User: The target is mitochondrial glutaredoxin-related protein 5 from Acalyptratae.

Target sequence: MNRICQSLRHPRYQILATTAPQSLLTRFLAADAATGAAVDKATMDKLVRTNKVVVFMKGNPQAPRCGFSNAVVQIMRMHGVQYDAHDVLQNESLRQGVKDYTDWPTIPQVFINGEFVGGCDILLQMHQSGDLIEELKKAGIISELLKAEEAKQQDDKAK

Starting nanobody, numbered sequentially rather than by an antibody scheme: EVQLVESGGGLVQAGESLRLSCAASGSISSRAVIGWYRQPPGKQREGVAAILNYGGTYYAESVKGRFAISKANAKNTVYLQMNSLRPEDTAVYYCKVKTVSEEYWGQGTQVTVSS

The predicted pose of the binder on its target:
């Protein structure tokens, strides 16, 4: 058993429900500020890899509950990105778990190919600079904005 | 492996300023969150400020408007400017670098603010 890479003999074999009983959440009161009383690292590792793009947000893509989460939704829509979205307002252990996982204290949080990219401000900056197209490409996603620009250039030349 | 070395701590009077530095001895991932934490005497370690590689910042409510985190990428160094210091800011201050896969702590630097 690799003690450095694994915490316990059992967590790998079970899906730890993020709706775990309230008693588990309350037992993690402030004792480990970096880890908290939150969804553990093994579960977060799996969640951020359920799709190429995974977003932790307030609300859901159809009904974002804050302007920052809404901005992320709109950027993803512009690029035509399919992603998994997790509403942290419905699950405080998940909200704390993602913050502990990244050491970033605000929502939304965006993951591409299992790596933390940033929140709303960073995603917007990357969108404006064109860096988001490149990050999506590294994950095997061709942005709809890129496809549209290439199609326009081909049409212009075909004249 | 990254090693982190904090410096700039010391004894100061209330109302004075200090600047802490955290120098990294290796390449810091562009996906890292870099933060300052502090542990007051007899209390749990708490977050103070954090910065993303692209410049987004966050501050604990108790230090907003008084502390500023910044980074100098060319020097591979993160700073914490601490203004208007109060006795309750007395703590060991730690630098932390974290990614989804890695976590590094410095050894800490003592800041003591006397009234």
């Amino acid at each position: 058993m690799n003690r450095i890479c694994q915490s316990l003999r059992h967590p790998r074999y079970q899906i730890l429900a993020t709706t775990a009983p309230q008693s588990l959440l309350t037992r993690f009161l402030a004792a480990d500020a970096a880890t908290g009383a939150a969804v553990d690292k093994a579960t977060m590792d799996k969640l951020v890899r359920t799709n190429k793009v995974v977003v932790f947000m307030k609300g859901n893509p159809q009904a974002p509950r804050c302007g920052f989460s809404n901005a992320v939704v709109q950027i993803m829509r512009m690029h035509g990105v399919q992603y998994d979205a997790h509403d942290v307002l419905q699950n405080e252990s998940l909200r704390q778990g993602v913050k502990d996982y990244t050491d970033w204290p605000t929502i939304p949080q965006v993951f591409i190919n299992g790596e933390f990219v940033g929140g709303c401000d960073i995603l917007l900056q990357m969108h404006q600079s064109g860096d988001l197209i490149e990050e999506l490409k590294k994950a095997g996603i061709i942005s709809e904005l890129l496809k549209a620009e290439e199609a326009k250039q081909q049409d212009d030349k075909a004249k | 492996e990254v090693q982190l070395v904090e410096s700039g701590g010391g004894l100061v009077q209330a109302g004075e300023s200090l600047r802490l530095s955290c120098a990294a001895s290796g390449s810091i991932s562009s996906r890292a969150v870099i933060g300052w934490y502090r542990q007051p005497p007899g209390k749990q370690r708490e977050g103070v400020a954090a910065i993303l590689n692209y410049g987004g910042t966050y501050y604990a409510e108790s230090v907003k408007g008084r502390f500023a985190i910044s980074k100098a990428n060319a020097k591979n160094t993160v700073y914490l400017q601490m203004n208007s210091l109060r006795p309750e800011d007395t703590a060991v201050y730690y630098c932390k670098v974290k990614t989804v896969s890695e976590e590094y702590w410095g050894q800490g630097t003592q800041v003591t603010v006397s009234s």

All structures and binding outcomes here are predictions, with no measurements behind them.

Is the nanobody a worse binder after Y to N at position 58 and T to N at position 99?

Expert: Yes, it is predicted to bind far worse. In the starting binder, Y58 in CDR2 lies against the target's W104, P105 and T106, while T99 in CDR3 only grazes the target's Y101. The mutant cannot be placed reliably on the target. Losing the aromatic ring is the likelier cause, but the two mutations come together, so neither can take the blame alone. The starting design remains the parent sequence.

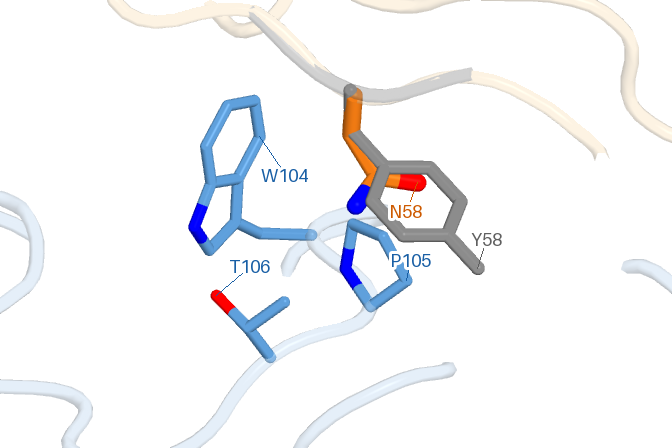
Y to N at position 58, overlaid on the parent's pose, with the old side chain gray, the new one orange and target residues W104, P105 and T106 blue. Throughout, dashed lines are the polar contacts of just the one model drawn; the text follows the consensus of the predictions, so the two can differ.

User: For the mutant with G to A at position 56, in which direction does binding change, if at all?

Expert: Upward: predicted binding improves. Glycine at this CDR2 position hardly reaches the target's W104 and I122, whereas alanine's methyl group rests against both, probably filling a small hydrophobic gap. The binder's L52 also gains contact with the target's F116. This mutant becomes the parent sequence.

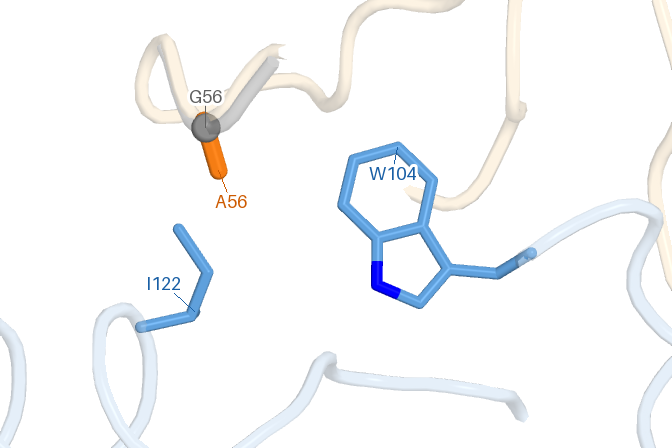
G to A at position 56, with target residues W104 and I122.

User: Do A to V at position 56 and Y to W at position 58 disrupt association with the target?

Expert: No, association is predicted to be promoted. Valine keeps alanine's contacts with the target's W104 and I122 and also reaches D121. Tryptophan, like the tyrosine before it, sits against the target's W104 and P105, while the binder's K98 loses contact with the target's T102. The larger side chains may bury more surface around W104, though their contributions cannot be separated. Both mutations are carried forward.

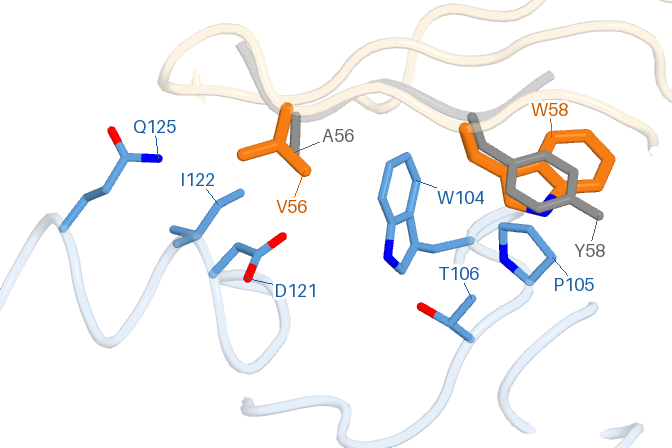
A to V at position 56 and Y to W at position 58, with target residues including W104, P105, D121 and I122.

User: Does W to A at position 58 make a worse binder than the parent sequence?

Expert: Yes, modelled binding is far worse. The tryptophan covers the target's W104 and P105, but alanine makes no lasting contact, and the binder shifts to a different pose. A methyl group apparently cannot replace a broad ring against this loop, so W58 stays.

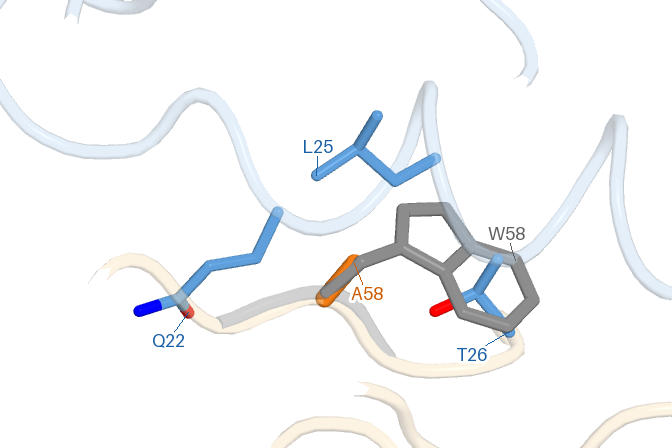
W to A at position 58, with the parent overlaid on the mutant's pose and target residues Q22, L25 and T26 drawn.

User: Which way does binding move with W to K at position 58?

Expert: Downward: predicted binding deteriorates sharply. Where tryptophan lies on the target's W104 and P105, the lysine mutant has no dependable bound arrangement. Lysine is long but flexible and charged, which suggests that length is no substitute for a flat aromatic face. The parent sequence is unchanged.

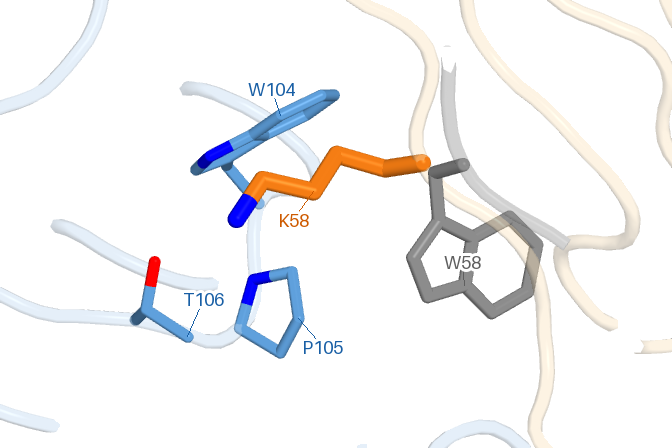
W to K at position 58, with target residues W104, P105 and T106.

User: Does V to D at position 100 disrupt the binder's association with the target?

Expert: Yes, association is predicted to be severely disrupted. The binder's V100, in CDR3, rests on the ring of the target's Y101, and with aspartate no trustworthy pose emerges. Pressing a carboxylate against that ring would probably cost it water without supplying a charged partner. Valine is kept.

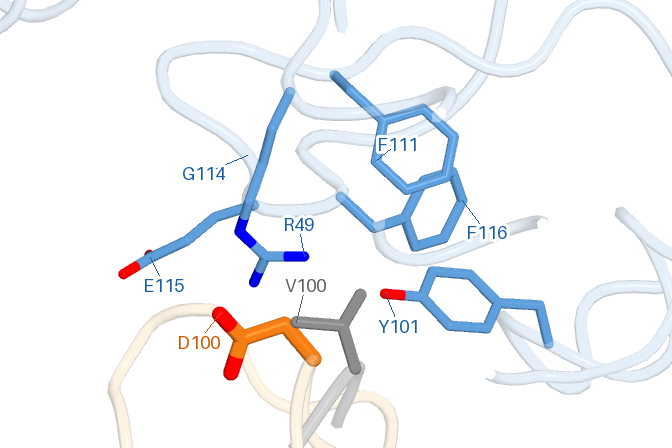
V to D at binder position 100, with target residues including Y101, F111 and E115.

User: Is the nanobody a worse binder after R to Y at position 31?

Expert: No, it is predicted to bind better. Arginine at this CDR1 position forms a salt bridge with the target's E135. Tyrosine trades that for a hydrogen bond to the same residue and lays its ring against the target's E115, V117 and E135. Elsewhere, the binder's K98 gains contact with the target's Y101 and T102, and its V100 with the target's F111. The broader packing seems to outweigh the lost charge pair, and Y31 joins the parent sequence.

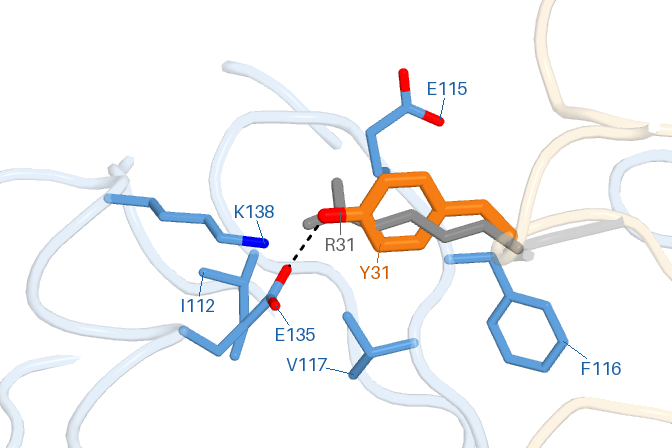
R to Y at position 31, with target residues including E115, V117 and E135.

User: For V to M at position 56, what is the direction of any change in binding?

Expert: Downward: computed binding deteriorates. Methionine touches the same target residues as valine, W104, D121 and I122, so the contacts do not explain the drop. A long, flexible side chain may simply cost more to hold in place than a compact one. V56 remains.

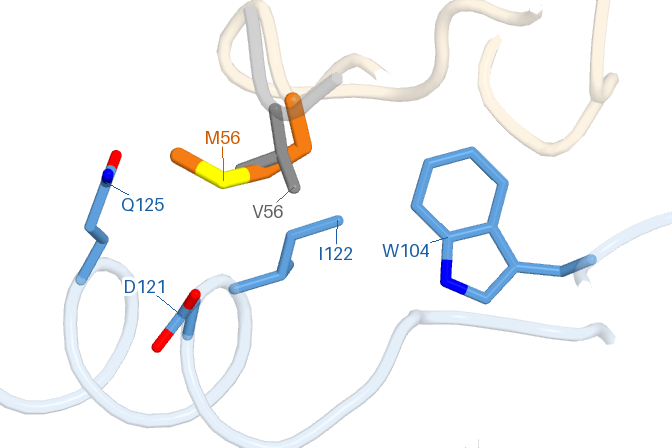
V to M at position 56, with target residues W104, D121, I122 and Q125.

User: Does Y to F at position 54 disrupt association?

Expert: Yes, association is predicted to weaken. The binder's Y54, in CDR2, lies along the target's helical residues I122, Q125 and M126 and hydrogen-bonds to D131. Phenylalanine keeps the packing and touches D131, but has no hydroxyl to bond with it. The binder's K98 also loses contact with the target's Y101 and T102. The hydroxyl therefore appears useful, and tyrosine stays.

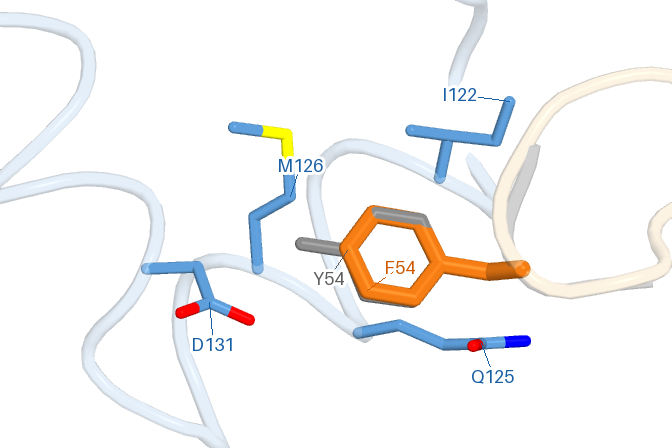
Y to F at position 54, with target residues I122, Q125, M126 and D131.

User: Is the mutant with Y to S at position 31 a worse binder than the parent sequence?

Expert: Yes, it is expected to bind worse. Serine makes a hydrogen bond to the target's E115, but gives up tyrosine's bond to E135 and its packing against E115, V117 and E135. The binder's K98 again slips away from the target's Y101 and T102. A small polar group seems unable to make up for the ring, so the mutation is dropped.

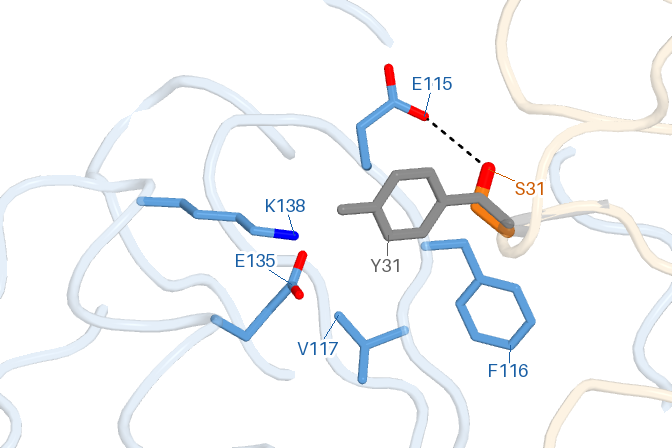
Y to S at position 31, with target residues including E115, V117 and E135.

User: With Y31 now in the parent sequence, which way does W to K at position 58 move binding?

Expert: Downward: predicted binding deteriorates, though less steeply than with the earlier parent sequence. Lysine reaches the target's W104 and P105, as tryptophan does, and also T106, but the binder's pose shifts. Touching the same loop is apparently not equivalent to covering it with a rigid ring. W58 is retained.

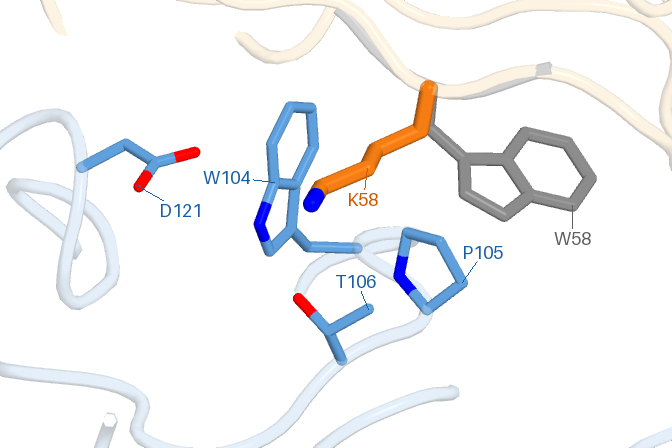
W to K at position 58, with the parent overlaid on the mutant's pose and target residues W104, P105, T106 and D121 drawn.

User: Do I to E at position 51 and N to H at position 53 disrupt association?

Expert: Yes, modelled association is weakened. Both positions are in CDR2. Position 51 only brushes the target's W104 with either side chain. At position 53, asparagine scarcely meets the target's I122, whereas histidine leans on it and hydrogen-bonds to the backbone of the target's V117. Meanwhile, the binder's V100 loses contact with the target's F111. Replacing isoleucine with a charged residue might unsettle CDR2, but neither mutation is tested alone, and neither is kept.

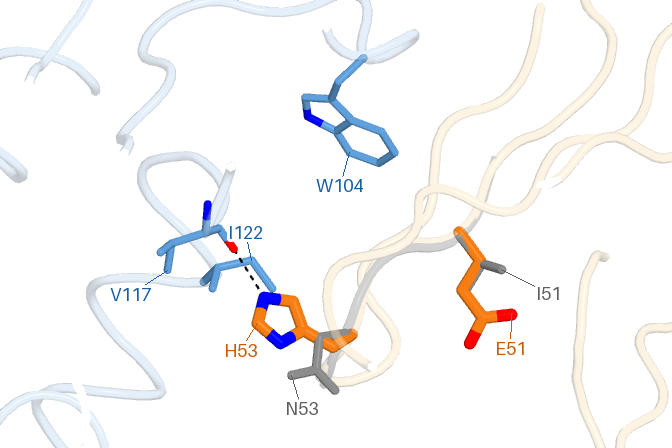
I to E at position 51 and N to H at position 53, with target residues W104, V117 and I122.

User: Does the nanobody bind worse after Y to F at position 31?

Expert: Yes, its predicted binding is worse. Phenylalanine still meets the target's V117 and E135, but loses the hydrogen bond to E135 and the contact with E115. A new hydrogen bond from the binder's K98 to the backbone of the target's Y101 does not compensate. Taken with the serine mutant, this suggests that position 31 benefits from both ring and hydroxyl. Y31 stays.

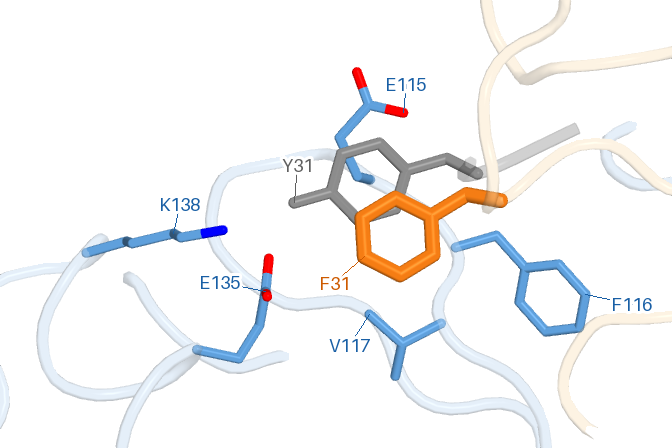
Y to F at position 31, with target residues including E115, V117 and E135.

User: For L to Y at position 52, in which direction does binding go?

Expert: Downward: computed binding deteriorates greatly. The binder's L52, in CDR2, nestles among the target's hydrophobic W104, F116 and I122. The tyrosine mutant has no reliable pose, so its contacts are unknown. A longer, rigid side chain with a polar tip probably fits this space poorly, and leucine is kept.

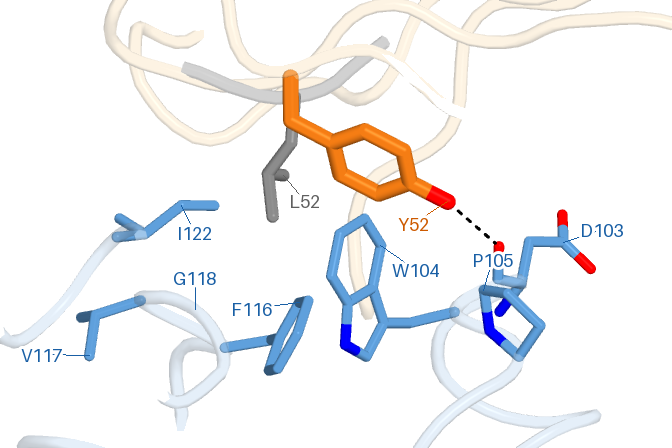
L to Y at position 52, with target residues including W104, F116 and I122.

User: Does K to V at position 98 disrupt the binder's association with the target?

Expert: Yes, association is predicted to be badly disrupted. The binder's K98, in CDR3, stretches along the target's Y101, T102 and D103, and with valine the complex cannot be modelled with confidence. Valine presumably lacks the reach, and it also removes a positive charge near the acidic D103. The parent sequence keeps lysine.

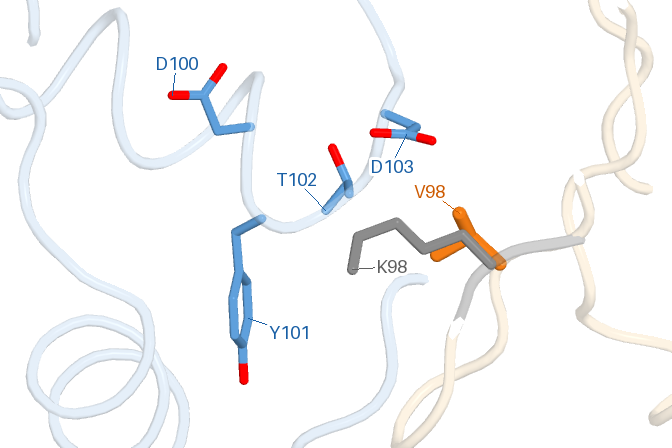
K to V at position 98, overlaid on the parent's pose, with target residues D100, Y101, T102 and D103.

User: Is the nanobody a worse binder after N to S at position 53 and Y to D at position 54?

Expert: Yes, it is predicted to bind far worse. The binder's N53 has only a glancing contact with the target's I122, while its Y54 covers the target's I122, Q125 and M126 and bonds to D131. The mutant finds no convincing placement. Aspartate removes the ring and would bring a negative charge near D131, making it the likelier cause, although serine's part is not isolated. Both mutations are discarded.

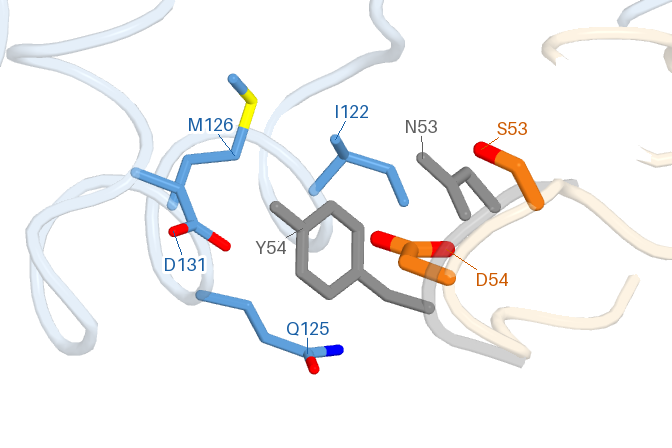
N to S at position 53 and Y to D at position 54, overlaid on the parent's pose, with target residues I122, Q125, M126 and D131.

User: Which way, if any, does binding change with K to Y at position 96?

Expert: Downward: predicted binding deteriorates steeply. The binder's K96, in CDR3, sits against the target's D103 and forms a salt bridge with it. The tyrosine mutant yields no credible bound structure. The lost charge pair, the added bulk or both could be responsible, and K96 stays.

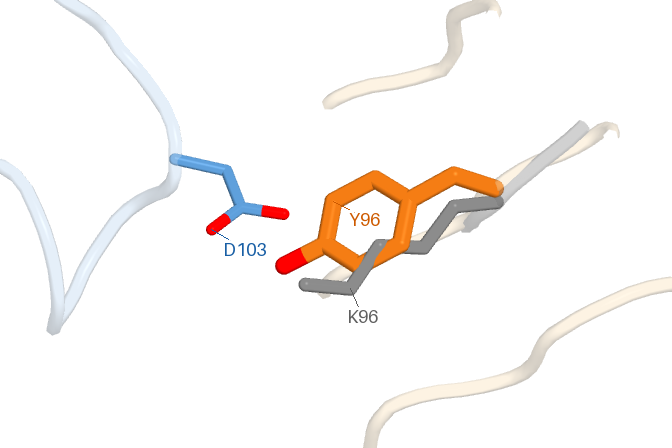
K to Y at position 96, overlaid on the parent's pose, with target residue D103.

User: Which design is best overall, and what does this target want from a binder?

Expert: The best design carries R to Y at position 31, G to V at position 56 by way of alanine, and Y to W at position 58. It is predicted to bind far better than the starting nanobody, and its interface is modelled with confidence.

Its sequence is: EVQLVESGGGLVQAGESLRLSCAASGSISSYAVIGWYRQPPGKQREGVAAILNYGVTWYAESVKGRFAISKANAKNTVYLQMNSLRPEDTAVYYCKVKTVSEEYWGQGTQVTVSS

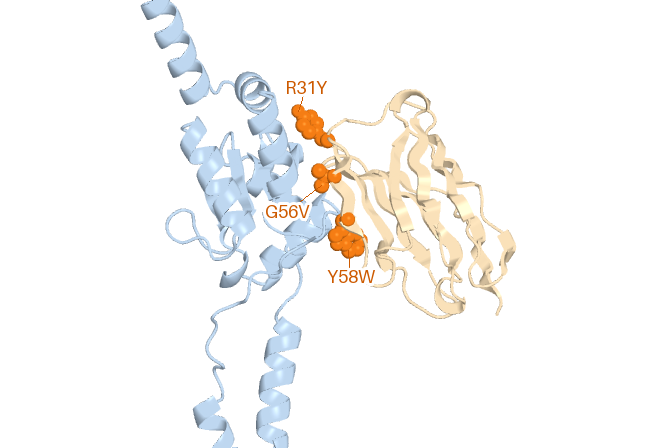
The whole final complex, with the target pale blue, the binder pale orange and the side chains that differ from the start as orange spheres.

The predictions favor a close hydrophobic fit around the target's W104 and I122, supplied mainly by CDR2: leucine at binder position 52, a compact nonpolar side chain such as valine at 56, and an aromatic ring at 58, where tryptophan comes out ahead in a change shared with V56. They also favor tyrosine at binder positions 31 and 54, where the rings pack and the hydroxyls bond to the target's E135 and D131, respectively.

In CDR3, the predictions favor lysines at 96 and 98 beside the target's D103, and a nonpolar valine at 100, which meets the target's Y101 and F111 and makes a backbone hydrogen bond with its K41. The binder's V33 and A50 also contact the target's W104, and its framework Y37 bonds to the target's D103, but no mutant tests these positions.

The predictions argue against small or charged side chains at binder position 58, tyrosine at 52, methionine at 56, removing the ring or hydroxyl at 31 or the hydroxyl at 54, and giving up either lysine. New acidic residues also fare poorly, clearly at 100 and less certainly at 51 and 54, where each accompanies another mutation.